User: How can a small helical binder cover an oily patch bordered by polar and charged side chains? The target is a bacterial DUF1778 domain-containing protein.

Target: MKKATKLLQLQIRVSPDEKAAIQRAAKHAGMGMSEWILSHILSTGTQRFHQLLGQLKRDKDKRYLLSELHDLFHTATRKEFEQMVANPPGVRLLPYWENYVAAMIEYTANQKGTSPPAWVREIKPLSQPVFGTDLMSLRLYLLTHSPPPFRYRNIFIDSTVGKRV

Starting binder: SDEEDEEDRRYVRNALRRLAKRFGLDPDEAEERLKEVAKLVSYRTLRWFVEEVVDSGDEEDPGELVRFFAQ

Reply: The target's patch includes Phe131, Met136, Leu140, Leu143 and Phe156, with Arg139, Arg151 and Asn154 nearby. Below, residues numbered above 100 are the target's and the rest are the binder's. All structures and effects on binding are a model's predictions, not measurements.

User: What does E32A+F49L+D61E do?

Reply: Glu32 has no lasting target contact, Asp61 touches Met136, and Phe49 on helix 3 spans Phe131, Met136, Arg139, Leu140 and Leu143. Predicted affinity increases, making this the best design so far. Leu49 keeps Phe131, Met136 and Leu143, and Glu61 keeps Met136. Leucine may fit more easily, though no replacement is isolated.

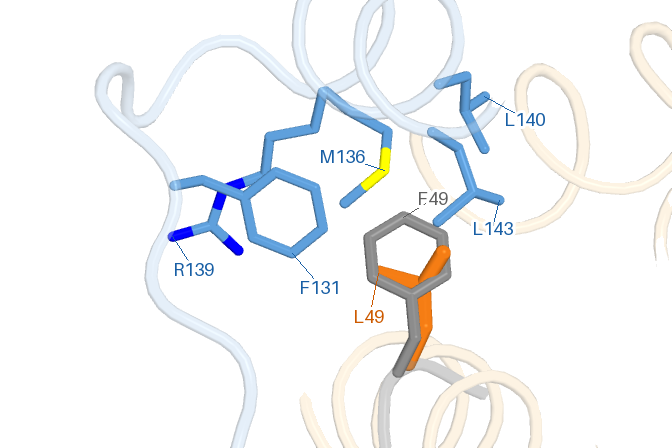
F49L beside Phe131, Met136 and Leu143, with the old side chain gray, the new one orange and target residues blue. Throughout, dashed lines are the polar contacts of just the one model drawn; the discussion ignores those that don't recur across predictions.

User: Building on that, what about L40H+V53F+L65I+F68Y?

Reply: Leu40 lies against Thr144 and Arg151, Val53 against Met136, and Phe68 against Leu140, which Leu65 grazes. Predicted affinity decreases sharply. The model cannot place the binder reliably; added polarity and bulk may disrupt its oily face.

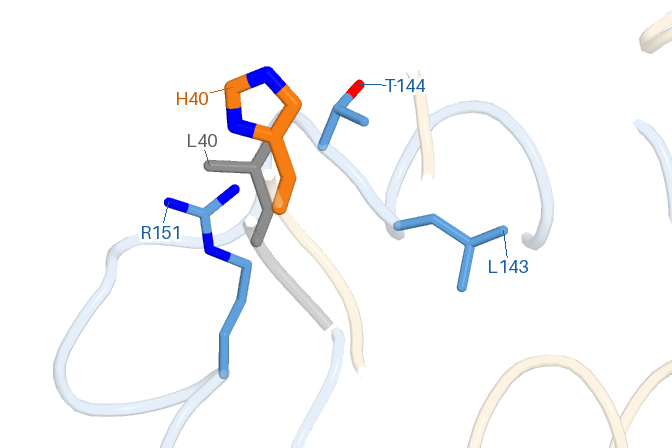
L40H near Leu143, Thr144 and Arg151.

User: And R9Y+V12A+L49I+E61D?

Reply: Each step starts from the best design so far. There, Arg9 and Val12 lie outside the interface, Leu49 meets the central patch, and Glu61 touches Met136. Binding becomes less likely, by the model. Asp61 keeps Met136 and Glu64 gains a hydrogen bond to Ser137's backbone, but Ile49 loses Phe131, perhaps because it branches closer to the backbone.

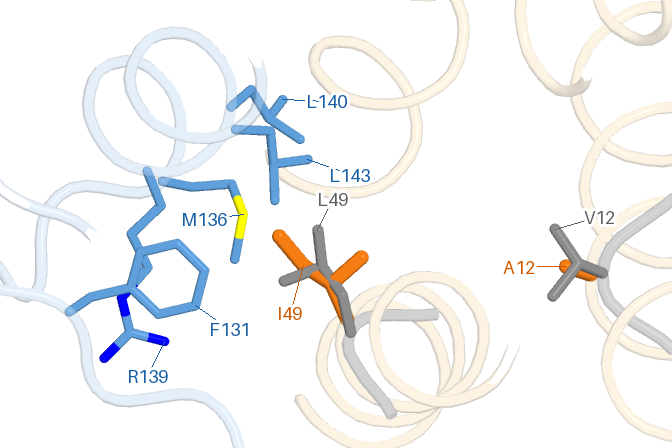
L49I and V12A, with Phe131, Met136 and Leu143.

User: How does L46E+L65V fare?

Reply: Leu46 only brushes Leu143, as Leu65 does Leu140. Predicted affinity falls steeply, and no dependable pose emerges. These leucines may support the binder's own core, where glutamate's charge would be costly.

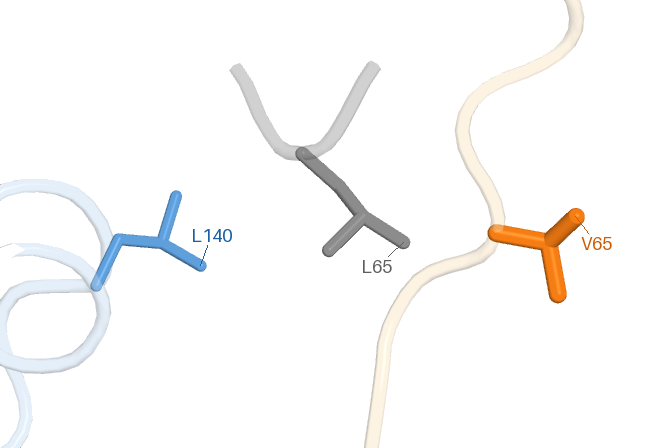
L65V overlaid on the earlier pose, beside Leu140.

User: What happens with L49H+E52Q?

Reply: Leu49 meets Phe131, Met136 and Leu143. Glu52, originally paired with Arg139, now has no steady partner. By the model, this variant is far less likely to bind. Its placement is uncertain, but polar histidine probably suits that greasy cluster poorly.

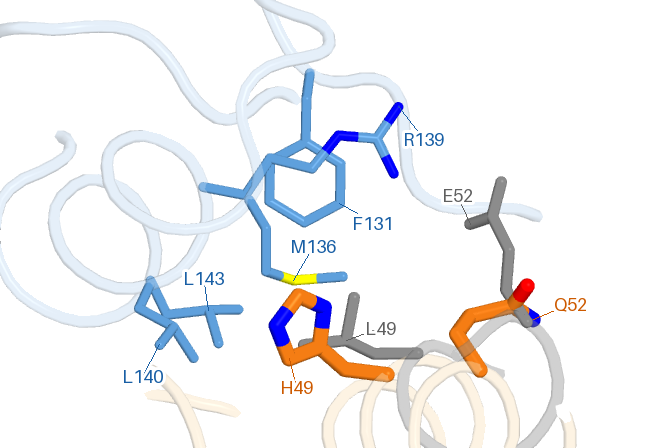
L49H and E52Q, with Phe131, Met136 and Arg139.

User: What about L40Y+T45D+E52G+V53L?

Reply: Thr45 touches Pro129 and Phe156 and hydrogen-bonds to Asn154. Leu40 meets Thr144 and Arg151, Val53 meets Met136, and Glu52 is free. There is a large decrease in predicted affinity, with no trustworthy pose. Aspartate may bury a charge, and glycine may loosen helix 3.

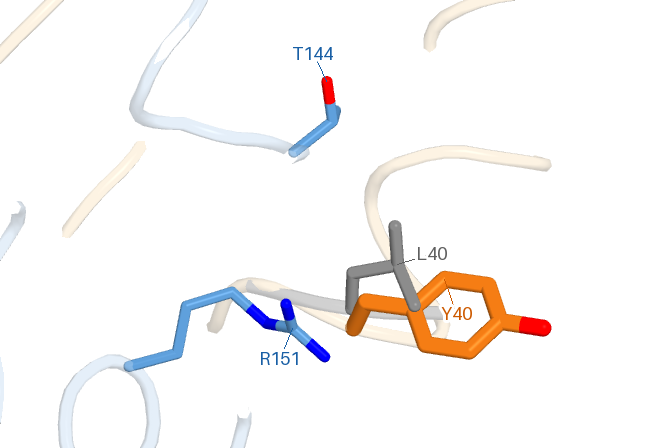
L40Y overlaid on the earlier pose, near Thr144 and Arg151.

User: And L46Y+L65G+F68D?

Reply: Phe68 on helix 4 covers Leu140, while Leu46 and Leu65 skim Leu143 and Leu140. Modelled binding becomes much less likely, and the complex is unresolved. Glycine and aspartate plausibly strip away the nonpolar cover for Leu140.

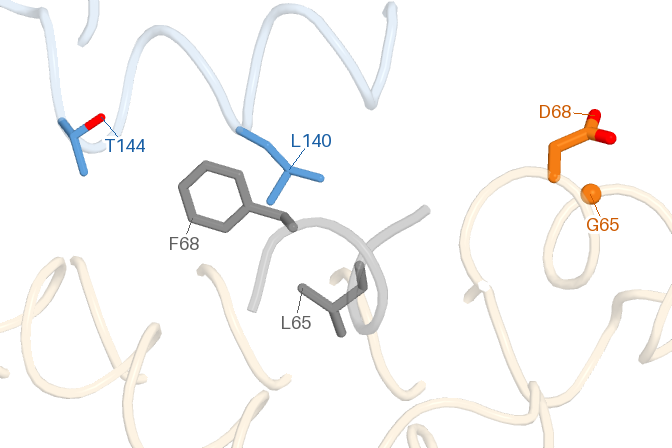
F68D and L65G overlaid on the earlier pose, near Leu140 and Thr144.

User: What does L40H+L49K+E61R give?

Reply: Leu40 borders Thr144 and Arg151, while Leu49 and Glu61 share Met136. Predicted affinity drops greatly. No reliable contacts emerge, but lysine would probably pay heavily for shedding water in the oily centre.

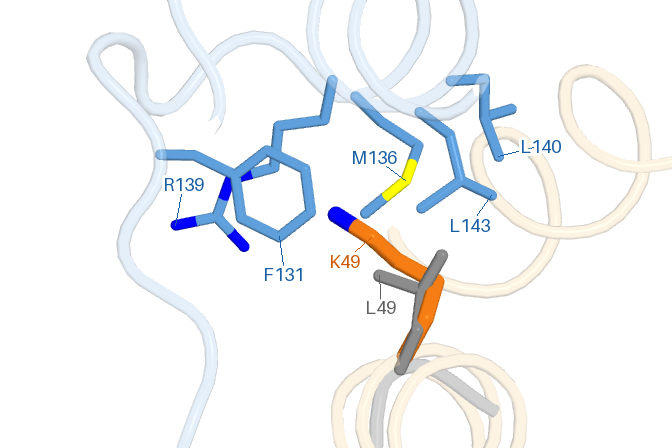
L49K overlaid on the earlier pose, among Phe131, Met136 and Leu143.

User: How about E29K+E64Q?

Reply: Glu29 on helix 2 is off the interface, and Glu64 on helix 4 touches Met136. Predicted affinity increases, and both replacements carry forward. Gln64 still touches Met136 and Lys29 finds no target partner, so the contacts leave the gain unexplained. Reduced repulsion within this acidic binder is one possibility.

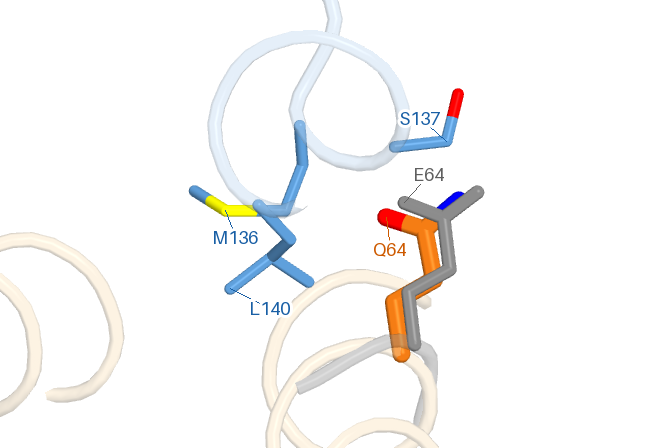
E64Q beside Met136, Ser137 and Leu140.

User: And L40I+Q64E+F68W?

Reply: Leu40 meets Thr144 and Arg151, with its backbone hydrogen-bonded to the latter. Gln64 touches Met136, and Phe68 touches Leu140. Predicted affinity is essentially unchanged, so the variant is not kept. Ile40 preserves its contacts, Glu64 adds a hydrogen bond to Ser137's backbone, and Trp68 also reaches Leu143 and Thr144. Extra contacts need not help, or gains and losses may cancel.

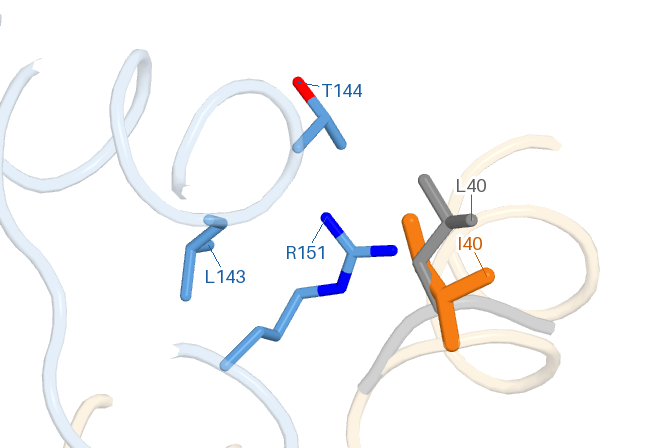
L40I beside Leu143, Thr144 and Arg151.

User: What comes of R9F+N14D+A38G?

Reply: Arg9 and Asn14 on helix 1 and Ala38 on helix 2 make no steady target contact. The model finds binding more likely, and this becomes the best design so far. The new residues also stay off the target, so any effect is presumably indirect.

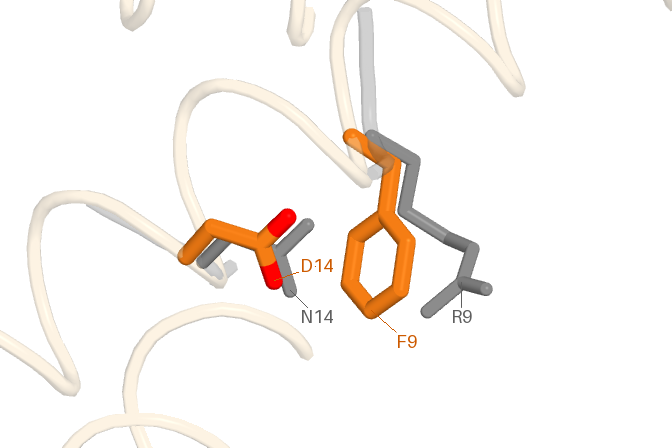
R9F and N14D, with no target residue close enough to show.

User: What about E61D+F68I?

Reply: Glu61 rests on Met136 and Phe68 on Leu140. Predicted affinity decreases greatly, leaving no credible pose. Earlier designs dock with Asp61, so suspicion falls on Ile68, which may lack an aromatic ring's reach.

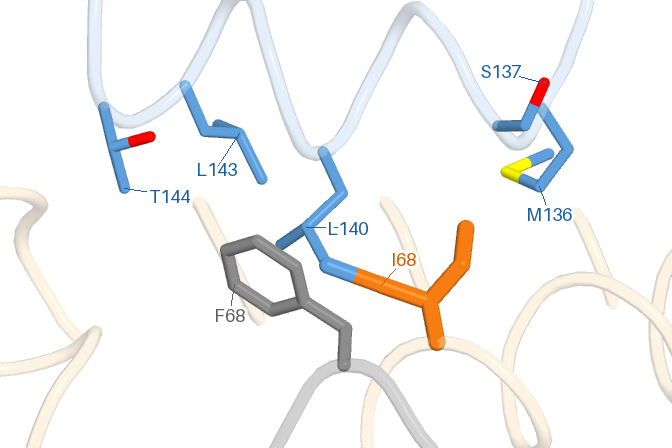
F68I near Leu140, Leu143 and Thr144.

User: And V41F+W48Q+V53M+L65W?

Reply: Val41, in a loop, touches Leu143 and Phe156. Trp48 covers Gln128, Pro129 and Phe131, Val53 meets Met136, and Leu65 grazes Leu140. Binding is far less likely, by the model, which settles on no arrangement. The larger residues may crowd the interface, while glutamine gives up tryptophan's broad face.

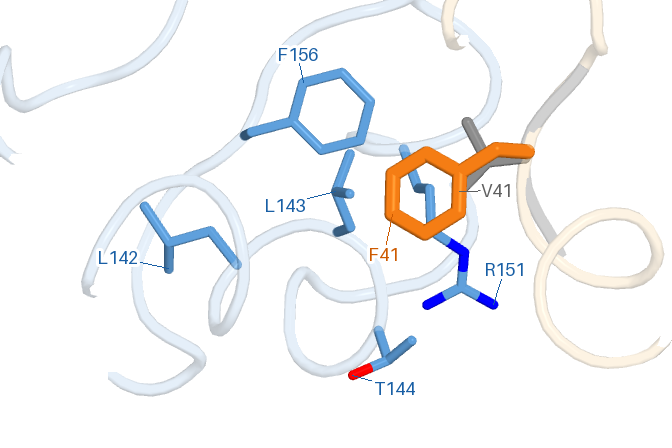
V41F overlaid on the earlier pose, near Leu143, Arg151 and Phe156.

User: How does L25G+K35R+E52Q+R67E do?

Reply: Neither Leu25, in a loop, nor the helical Lys35, Glu52 and Arg67 steadily touches the target. Predicted affinity rises, and all four replacements are kept. They stay off the target too, but Leu65 now sits against Leu140, suggesting a subtle repacking. Tolerance of Gln52 also points to histidine as the problem in L49H+E52Q.

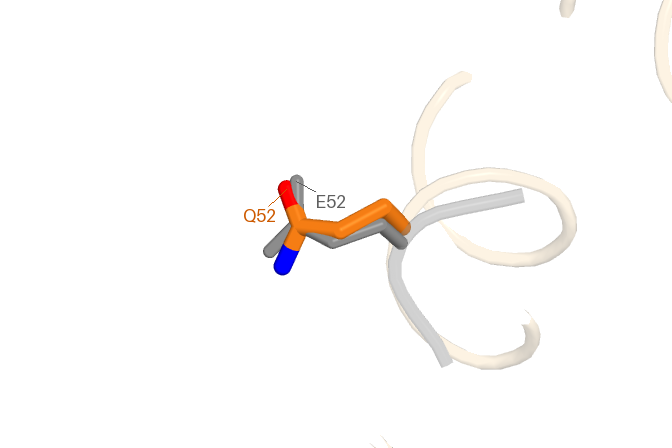
E52Q, with no target residue near enough to draw.

User: What about T45I+L46F+W48Y+E61L?

Reply: Thr45 hydrogen-bonds to Asn154, Leu46 now rests on Leu143, Trp48 covers Gln128, Pro129 and Phe131, and Glu61 meets Met136. Predicted affinity decreases steeply. Phe46 and Leu61 keep their partners, but Ile45 lacks the hydroxyl for Asn154, Tyr48 loses Gln128, Leu40 leaves Arg151 and Gln64 leaves Met136. New hydrogen bonds to Arg139 and Ser137 apparently cannot compensate.

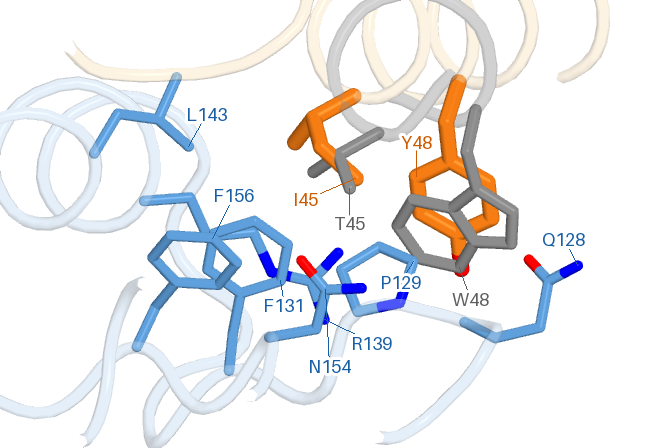
T45I and W48Y, with Gln128, Pro129, Asn154 and Phe156.

User: And W48H+L49V+F68W?

Reply: Trp48 and Leu49 share Phe131, Leu49 also reaches Met136 and Leu143, and Phe68 covers Leu140. The model rates binding much less likely. His48 loses Phe131 and Val49 keeps only Phe131, although Trp68 adds Thr144. Since Trp68 appears in an earlier neutral step, the smaller helix 3 residues are the likelier cause.

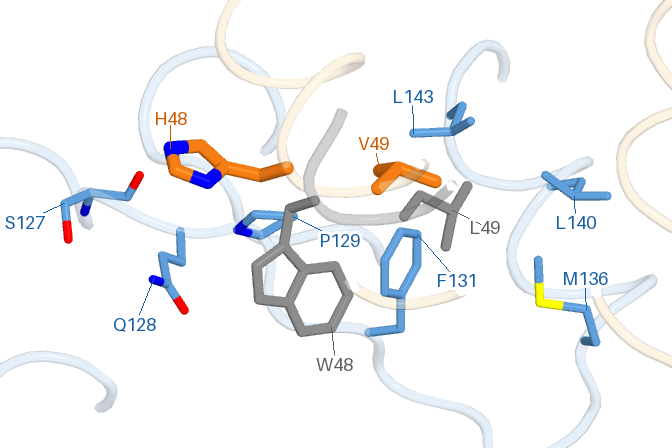
L49V and W48H, with Pro129, Phe131, Met136 and Leu143.

User: What does G25L+L40I+L49F do?

Reply: Gly25 is off the interface, Leu40 meets Thr144 and Arg151, and Leu49 fills the centre. Predicted affinity falls sharply. Phe49 regains Arg139 and Leu140, but Ile40 lacks the backbone bond to Arg151, Trp48 loses Phe131, and Leu65 loses Leu140. The ring may displace its neighbours, though Ile40 or the noncontacting Leu25 could contribute.

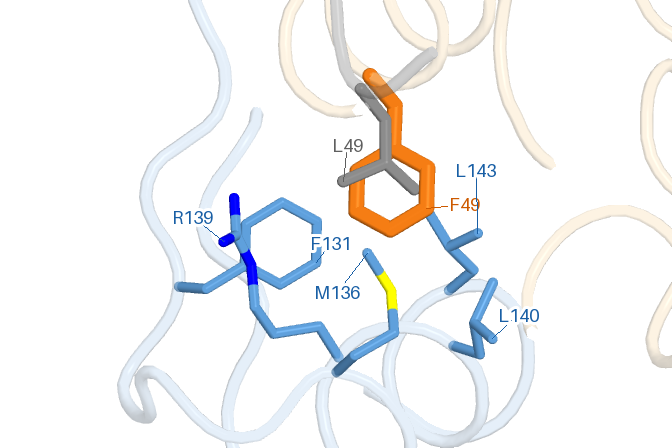
L49F among Phe131, Met136, Arg139, Leu140 and Leu143.

User: Which design is best overall?

Reply: The one combining E32A+F49L+D61E, E29K+E64Q, R9F+N14D+A38G and L25G+K35R+E52Q+R67E. Its interface is confidently modelled, and its predicted affinity is far above the starting design's.

Final binder: SDEEDEEDFRYVRDALRRLAKRFGGDPDKAEARLREVGKLVSYRTLRWLVEQVVDSGDEEEPGQLVEFFAQ

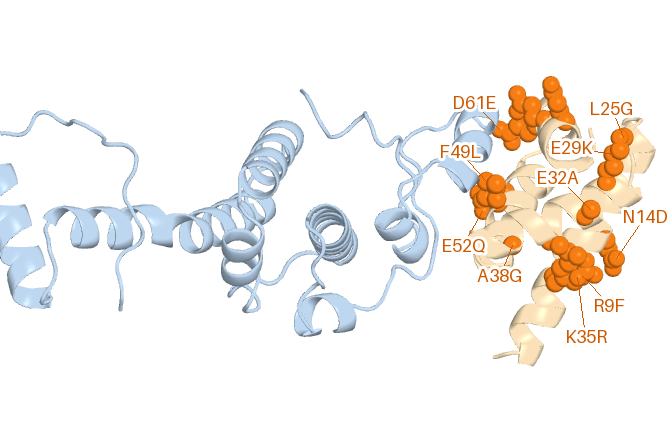
The final complex, with the target pale blue, the binder pale orange and changed side chains as orange spheres.

User: What does this target want from a binder?

Reply: The predictions favor a closely fitted nonpolar face: leucine at binder position 49 against Phe131, Met136 and Leu143, tryptophan at 48 over Pro129, and an aromatic ring such as phenylalanine at 68 on Leu140. Val41, Leu46, Val53 and Leu65 fill in around them. At the edges, they favor Thr45's hydroxyl for Asn154, Leu40 against Thr144 and Arg151, and Glu61 and Gln64 beside Met136.

They disfavor charged or polar residues in the centre, shrinking Trp48 or Phe68, and adding bulk across the aliphatic positions. Because replacements come in groups, these preferences are inferences. Several predicted gains come with changes outside the interface, so those positions are worth varying while the central fit is preserved.